# Mutating a nanobody against a putative quinol monooxygenase

The target is a putative quinol monooxygenase from Acetobacteraceae: MSRIALIVTFEVRPGCHAALLDLMRRHAAACLADEPGLERFDVLEAMDAAGRPDPLRLMLYEVFRDQAAREAHWAKPRHEATKAAFAPLIEGRSSQLCRLGPD

The starting nanobody, numbered sequentially along its chain, is: QVQLVESGGGLAKPGGSLRLSCVATGTLVSINDLGWYRQAPGKDRELVAEIKPNGRKIYADSVKGRFTISRDDAKNAVYLQMSDLKSEDTAVYYCNIDTRFIRNGINIDKFYWGQGTRVTVSS

Every structure and outcome we will see is a computational prediction, judged at the interface, and none is measured.

## Ile106Ser + Lys110Tyr

We begin in the binder's CDR3, where Ile106 grazes target residues Ser94 to Gln96 and Lys110 forms a salt bridge with target Glu11. Replacing both is predicted to weaken binding. Ser106 only brushes target Gln96, Tyr110 leans on target Ser94, and the binder shifts, losing framework contacts with target Ala84 and Pro88. The missing salt bridge is a plausible cause, though either mutation could contribute.

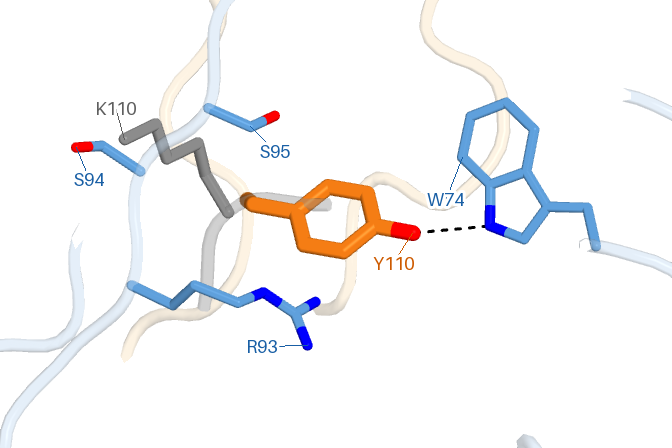
Lys110Tyr near target Arg93 and Ser94, with the old binder laid onto the new pose, the old side chain gray, the new one orange and target residues blue. The close-ups each come from a single predicted structure, whose polar contacts are dashed; the discussion ignores those that don't recur across predictions.

## Lys52Tyr + Ile108Asp + Phe111Leu

Lys52, in CDR2, pairs with target Glu80. In CDR3, Ile108 skims target Arg93 and Ser94, while Phe111 nestles among target Lys83, Ala87 and Ile90 to Gly92. This variant is predicted to bind far worse. It cannot be placed reliably on the target, so losing the aromatic ring is only one suspect.

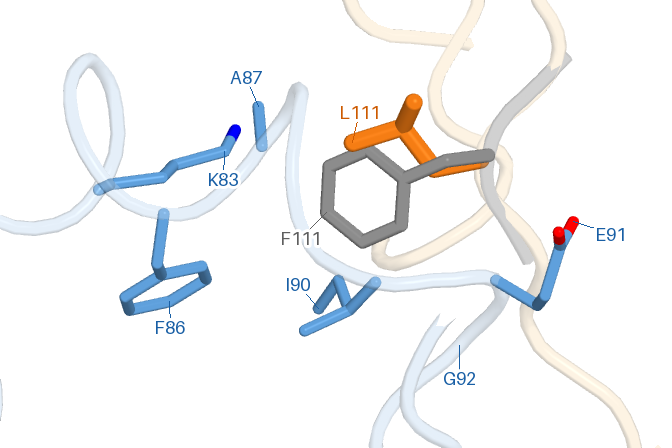
Phe111Leu near target Lys83, Ala87 and Ile90, with the variant laid onto the earlier design's pose.

## Ile108Leu

Now we change only Ile108, with its light touch on target Arg93 and Ser94. The mutation underperforms in silico, although leucine rests more fully against target Ser94. The contacts don't explain this; perhaps isoleucine's β-branched shape better suits an extended backbone.

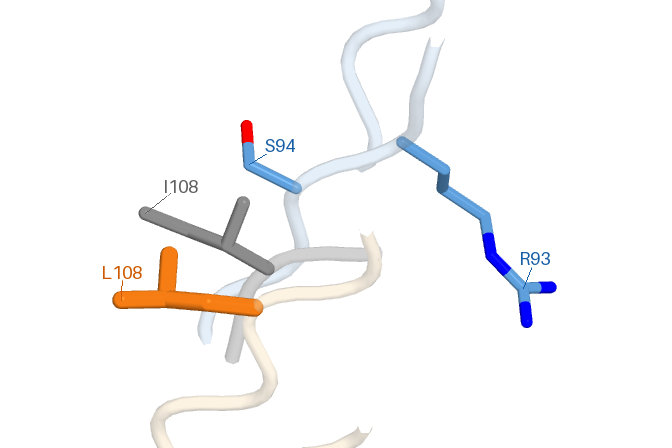
Ile108Leu beside target Arg93 and Ser94.

## Arg100Leu + Ile106Leu

Arg100, in CDR3, sits near the like charges of target Lys83 and Arg93, and Ile106 grazes target Ser94 to Gln96. With leucine at both, predicted binding is weaker. Leu100 finds no lasting partner, Leu106 just reaches target Leu97, and the binder's Phe111 loses its packing against target Glu91. Any relief from repulsion seems to be outweighed.

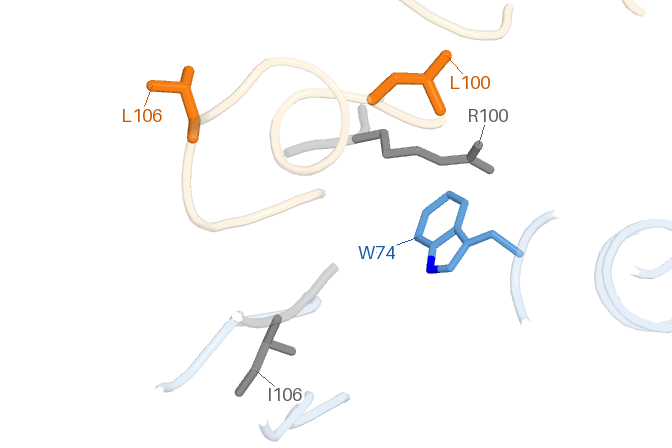
Ile106Leu + Arg100Leu with target Trp74, the old binder laid onto the new pose.

## Phe101Trp

Phe101, also in CDR3, has no consistent contact with the target. Tryptophan here is predicted to be tolerated, with no real gain. The larger ring finds no partner either, which probably explains the indifference. We still have the starting design as our running best.

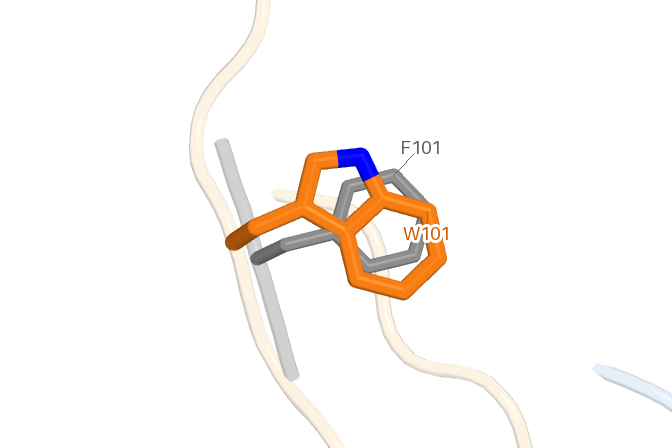
Phe101Trp, with no target residue close enough to be drawn.

## Asp109Ser

Asp109, in CDR3, holds target Arg93 through a backbone hydrogen bond, packing and a salt bridge. Serine is predicted to strengthen binding, and this becomes the running best. Notice that only the backbone bond survives. The salt bridge may not have repaid the cost of stripping water from a carboxylate. An unfavorable approach between the binder's Glu50 and target Glu80 also disappears.

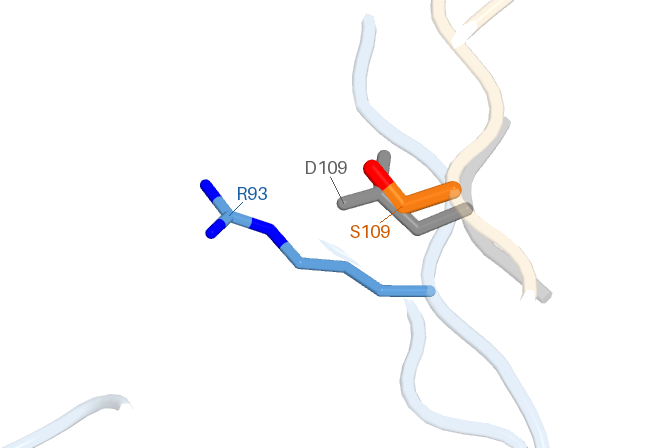
Asp109Ser beside target Arg93.

## Arg56Lys

In the running best, Arg56 of CDR2 forms a salt bridge with target Glu80. Lysine leaves predicted binding about the same, so we keep arginine. Lys56 makes no stable contact, and the binder's Glu50 again approaches target Glu80. This bridge apparently contributes little.

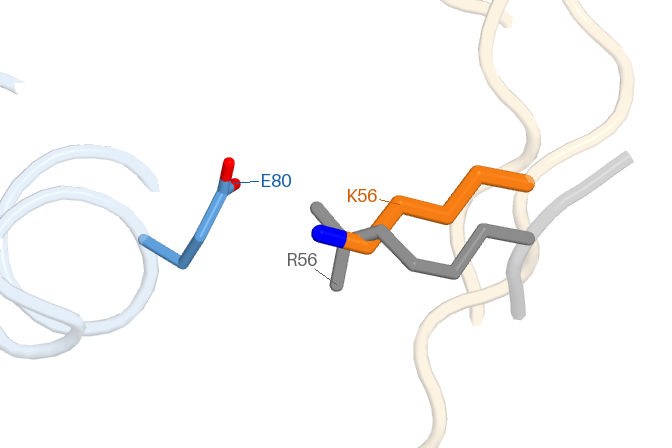
Arg56Lys near target Glu80.

## Lys110Ser

This step changes only Lys110, the partner of target Glu11. The mutation is predicted to be severely damaging. Serine merely brushes target Arg93 and Ser94, and the pose shifts. The binder's Tyr37 leaves target Ala84 and Pro88, and its Asn107 loses a backbone bond to target Ser95. We can infer that the long, positive side chain helps hold the whole binder in place.

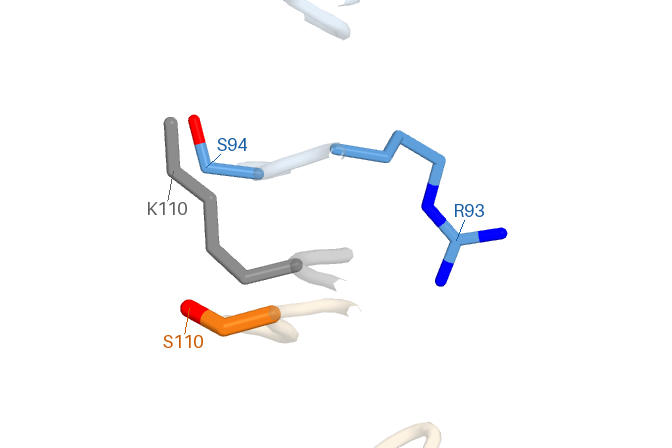
Lys110Ser near target Arg93 and Ser94, with the old binder laid onto the new pose.

## Asn107Met + Ser109Thr + Phe111Trp

These CDR3 residues run along a target strand, their backbones bonded to its Ser95, Arg93 and Glu91 respectively. Phe111 also lies against target Lys83, Ala87 and Ile90. The variant is predicted to bind much worse. Look at the pairing: Thr109 now bonds to target Ser95 and Trp111 to target Arg93, leaving Met107 only grazing target Gln96. The strand has slipped by two residues, possibly to accommodate the larger ring, and framework contacts with the target helix are lost.

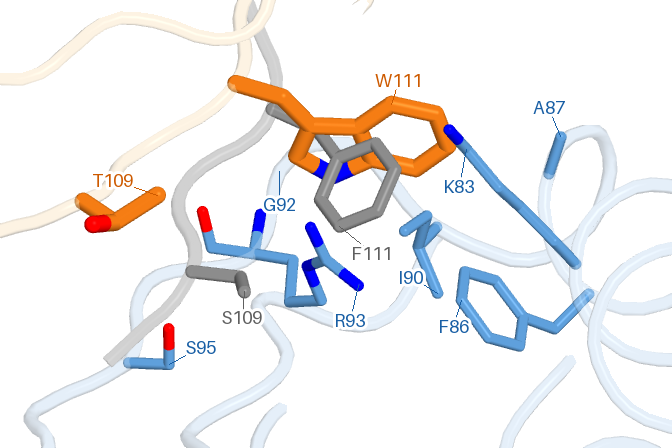
Phe111Trp + Ser109Thr near target Phe86, Arg93 and Ser95, with the old binder laid onto the new pose.

## Lys52Tyr + Ile106His + Ser109Tyr

Here Lys52 sits near the like charge of target Lys83, Ile106 skims target Ser94 to Gln96, and Ser109 makes its backbone bond to target Arg93. Predicted binding is far weaker. Yet His106 hydrogen-bonds to target Gln96, and Tyr109 adds packing against target Arg93. Tyr52 hardly reaches target Glu80, and the binder's Tyr37 and Ile58 lose contacts with the target helix, which may cost more than the strand gains.

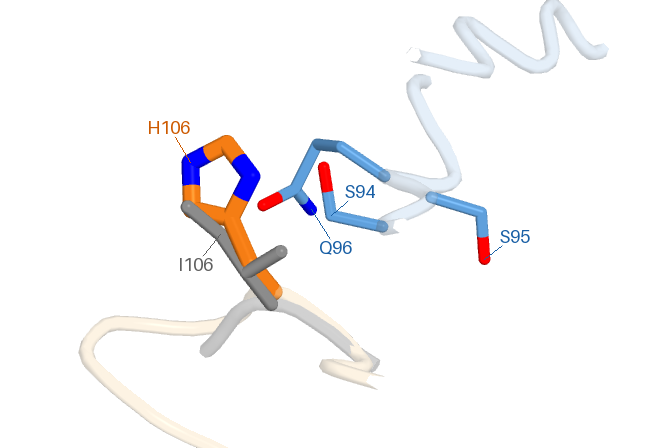
Ile106His beside target Ser94, Ser95 and Gln96.

## Asp98Glu + Ile106Lys

Asp98, in CDR3, lies against target Lys83 and forms a salt bridge with it, while Ile106 lightly touches target Ser94 to Gln96. This pair outperforms the running best in silico and replaces it. Glu98 keeps the bridge, and Lys106 settles against target Gln96. Glutamate's extra reach may ease the pairing, and lysine may suit a polar surface, but we cannot separate their effects.

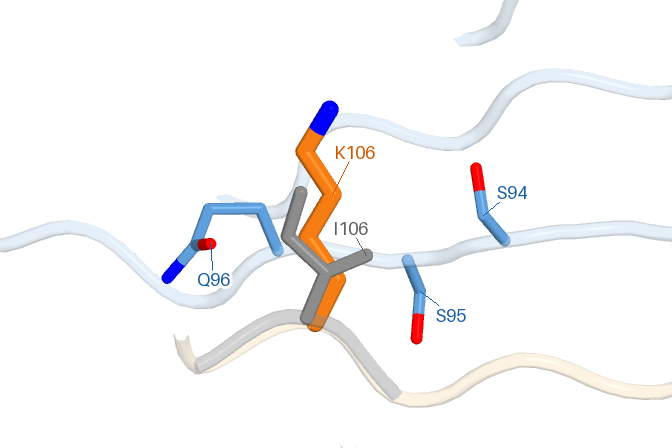
Ile106Lys beside target Ser94, Ser95 and Gln96.

## Asn104Gly + Asn107Ser + Lys110Arg

Staying in CDR3, Asn104 brushes target Gln96, Asn107 bonds to the backbone of target Ser95, and Lys110 pairs with target Glu11. These mutations are predicted to be advantageous, and we carry them all forward. Ser107 and Arg110 preserve the old interactions. Gly104 has no lasting contact, but neighboring Gly105 gains a backbone bond to target Leu97, while Lys106 eases off target Gln96. Glycine's flexibility may let the strand pairing extend, although no variant isolates it.

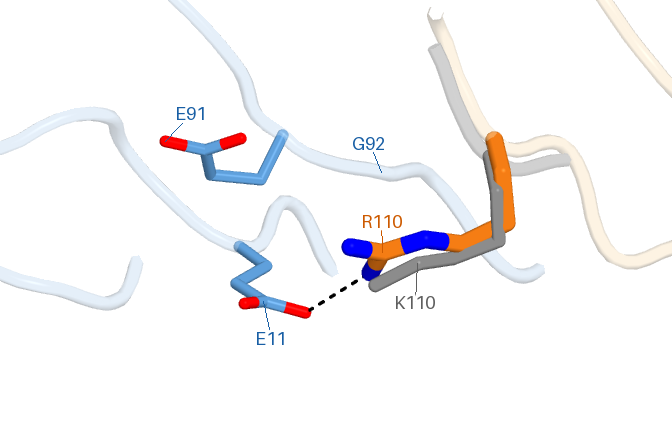
Lys110Arg near target Glu11, Glu91 and Gly92.

## Ser109Asn + Arg110Lys

Ser109 bonds to the backbone of target Arg93, and Arg110 bridges to target Glu11. The swaps are predicted to be tolerated, about level with the running best, which stays. Both interactions persist, and Asn109 adds a hydrogen bond to target Arg93. Unless the effects cancel, either positive residue seems to serve at 110.

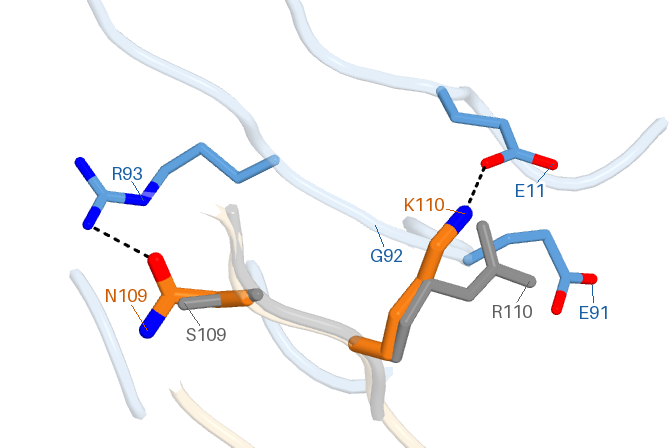
Arg110Lys + Ser109Asn near target Glu11 and Arg93.

## Asp33Gln + Ile58Tyr + Glu98Trp

We turn to the target helix. Asp33 in CDR1 and Glu98 both form salt bridges with target Lys83, and Ile58 in CDR2 rests against target Glu80. The combination is predicted to weaken binding greatly. Gln33 only grazes the lysine, Trp98 lies against it, and Tyr58 has no steady partner. Even the binder's unchanged Glu50 loses its bridge. Dismantling the acidic cluster around target Lys83 is the likely cost.

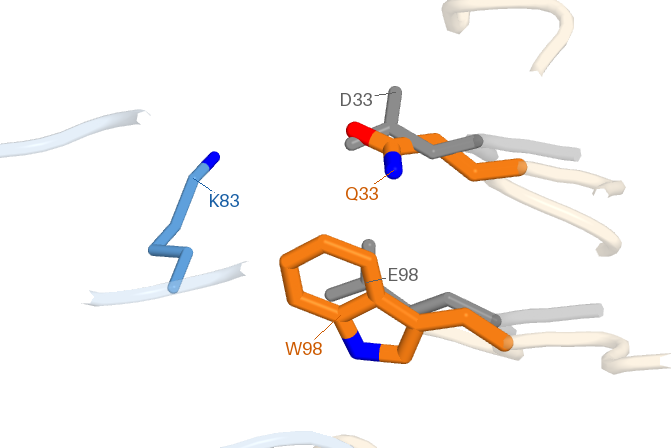
Glu98Trp + Asp33Gln around target Lys83.

## Lys106Tyr + Ser107Phe + Arg110Gly

Lys106 skims target Ser95 and Gln96, Ser107 bonds to the backbone of target Ser95, and Arg110 pairs with target Glu11. This variant underperforms badly in silico. Tyr106 makes only light contact and Phe107 keeps the backbone bond, but Gly110 cannot reach target Glu11. That loss fits what we saw with Lys110Ser, though the rings may also contribute.

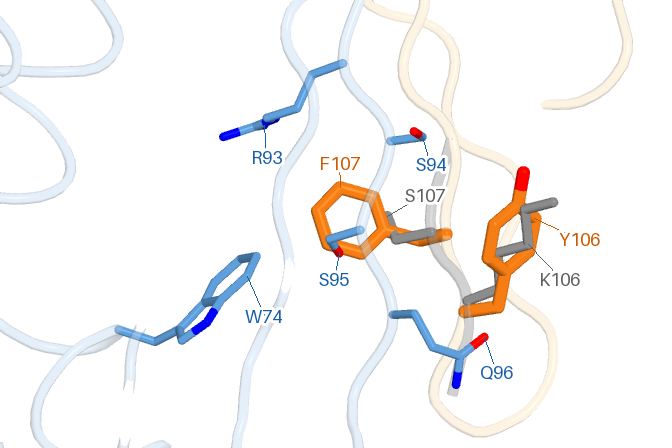
Ser107Phe + Lys106Tyr near target Ser94, Ser95 and Gln96.

## Arg56Tyr + Ser109Pro

Arg56 now only brushes target Glu80, while Ser109 holds the backbone of target Arg93. The pair is predicted to be highly damaging, and no reliable bound arrangement emerges. Proline has no backbone NH to donate and could disrupt the middle of the strand pairing, but we cannot exclude the tyrosine.

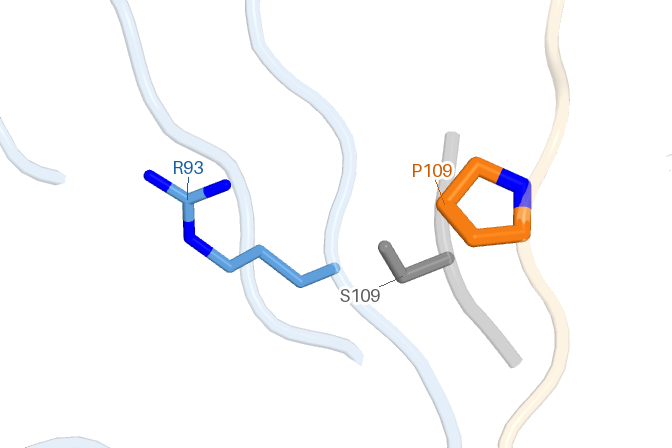
Ser109Pro beside target Arg93, with the variant laid onto the earlier design's pose.

## Ser109Phe + Arg110Gln

Again we change the partners of target Arg93 and Glu11. Predicted binding is much weaker. Phe109 keeps the backbone bond and lies along target Arg93, but neutral Gln110 only grazes target Glu11, and the binder's Gly105 lets go of target Leu97. Added packing apparently cannot make up for those losses.

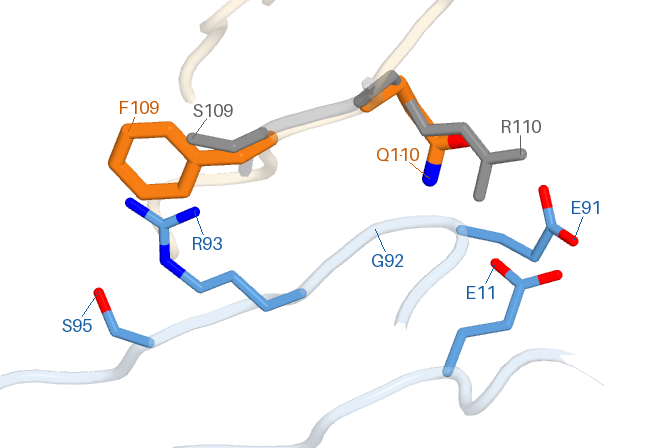
Ser109Phe + Arg110Gln near target Glu11 and Arg93.

## Lys106Ser + Ser107Pro + Ile108Leu

Lys106 and Ile108 lightly touch the target strand from Arg93 to Gln96, and Ser107 bonds to the backbone of target Ser95. The variant is predicted to bind worse. Ser106 hydrogen-bonds to target Ser95 and Gln96, Pro107 retains a backbone bond, necessarily through its carbonyl, and Leu108 meets target Ser94. However, the binder's Gly105 loses target Leu97. Proline may constrain the loop, and Ile108Leu was already unfavorable alone.

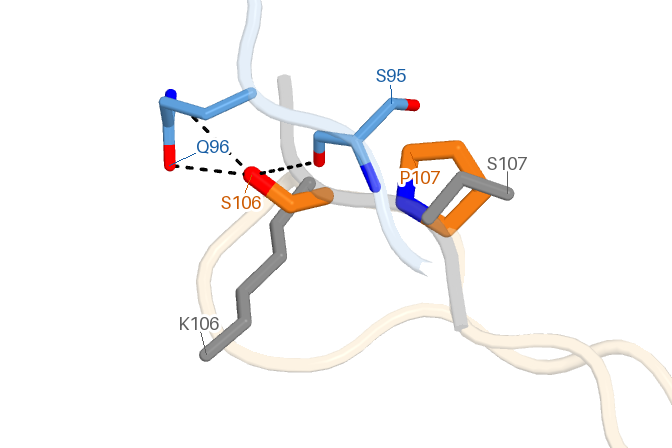
Ser107Pro + Lys106Ser beside target Ser95 and Gln96.

## What this target wants

The best design overall carries Asp98Glu + Asn104Gly + Ile106Lys + Asn107Ser + Asp109Ser + Lys110Arg. It has a confidently modelled interface and is predicted to bind far better than the start.

Its sequence is: QVQLVESGGGLAKPGGSLRLSCVATGTLVSINDLGWYRQAPGKDRELVAEIKPNGRKIYADSVKGRFTISRDDAKNAVYLQMSDLKSEDTAVYYCNIETRFIRGGKSISRFYWGQGTRVTVSS

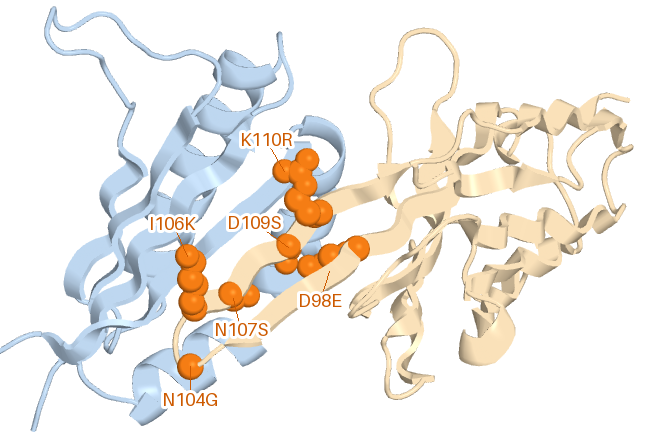
The whole final complex, with the target pale blue, the binder pale orange and side chains that differ from the start as orange spheres.

The predictions favor a CDR3 that pairs with the target strand, with binder positions 105, 107, 109 and 111 bonded to target Leu97, Ser95, Arg93 and Glu91. Serine is enough at 107 and 109, isoleucine is preferred to leucine at 108, and the best design has glycine at 104 and lysine at 106.

They also favor lysine or arginine at 110 for target Glu11, and acidic residues at 33, 50 and 98 around target Lys83. Phe111 fits between the target's helix and strand, while the framework's Tyr37, Arg45, Leu47 and Trp113, never varied here, cover target Ala84, Ala87 and Pro88.

Above all, the predictions argue against removing the positive charge at 110. More tentatively, because these mutations came in groups, they discourage neutralizing the acidic cluster, resizing Phe111, or putting proline or bulky rings at 107 and 109. Extra local contacts do not appear to pay when the strand pairing or the hold on the helix suffers.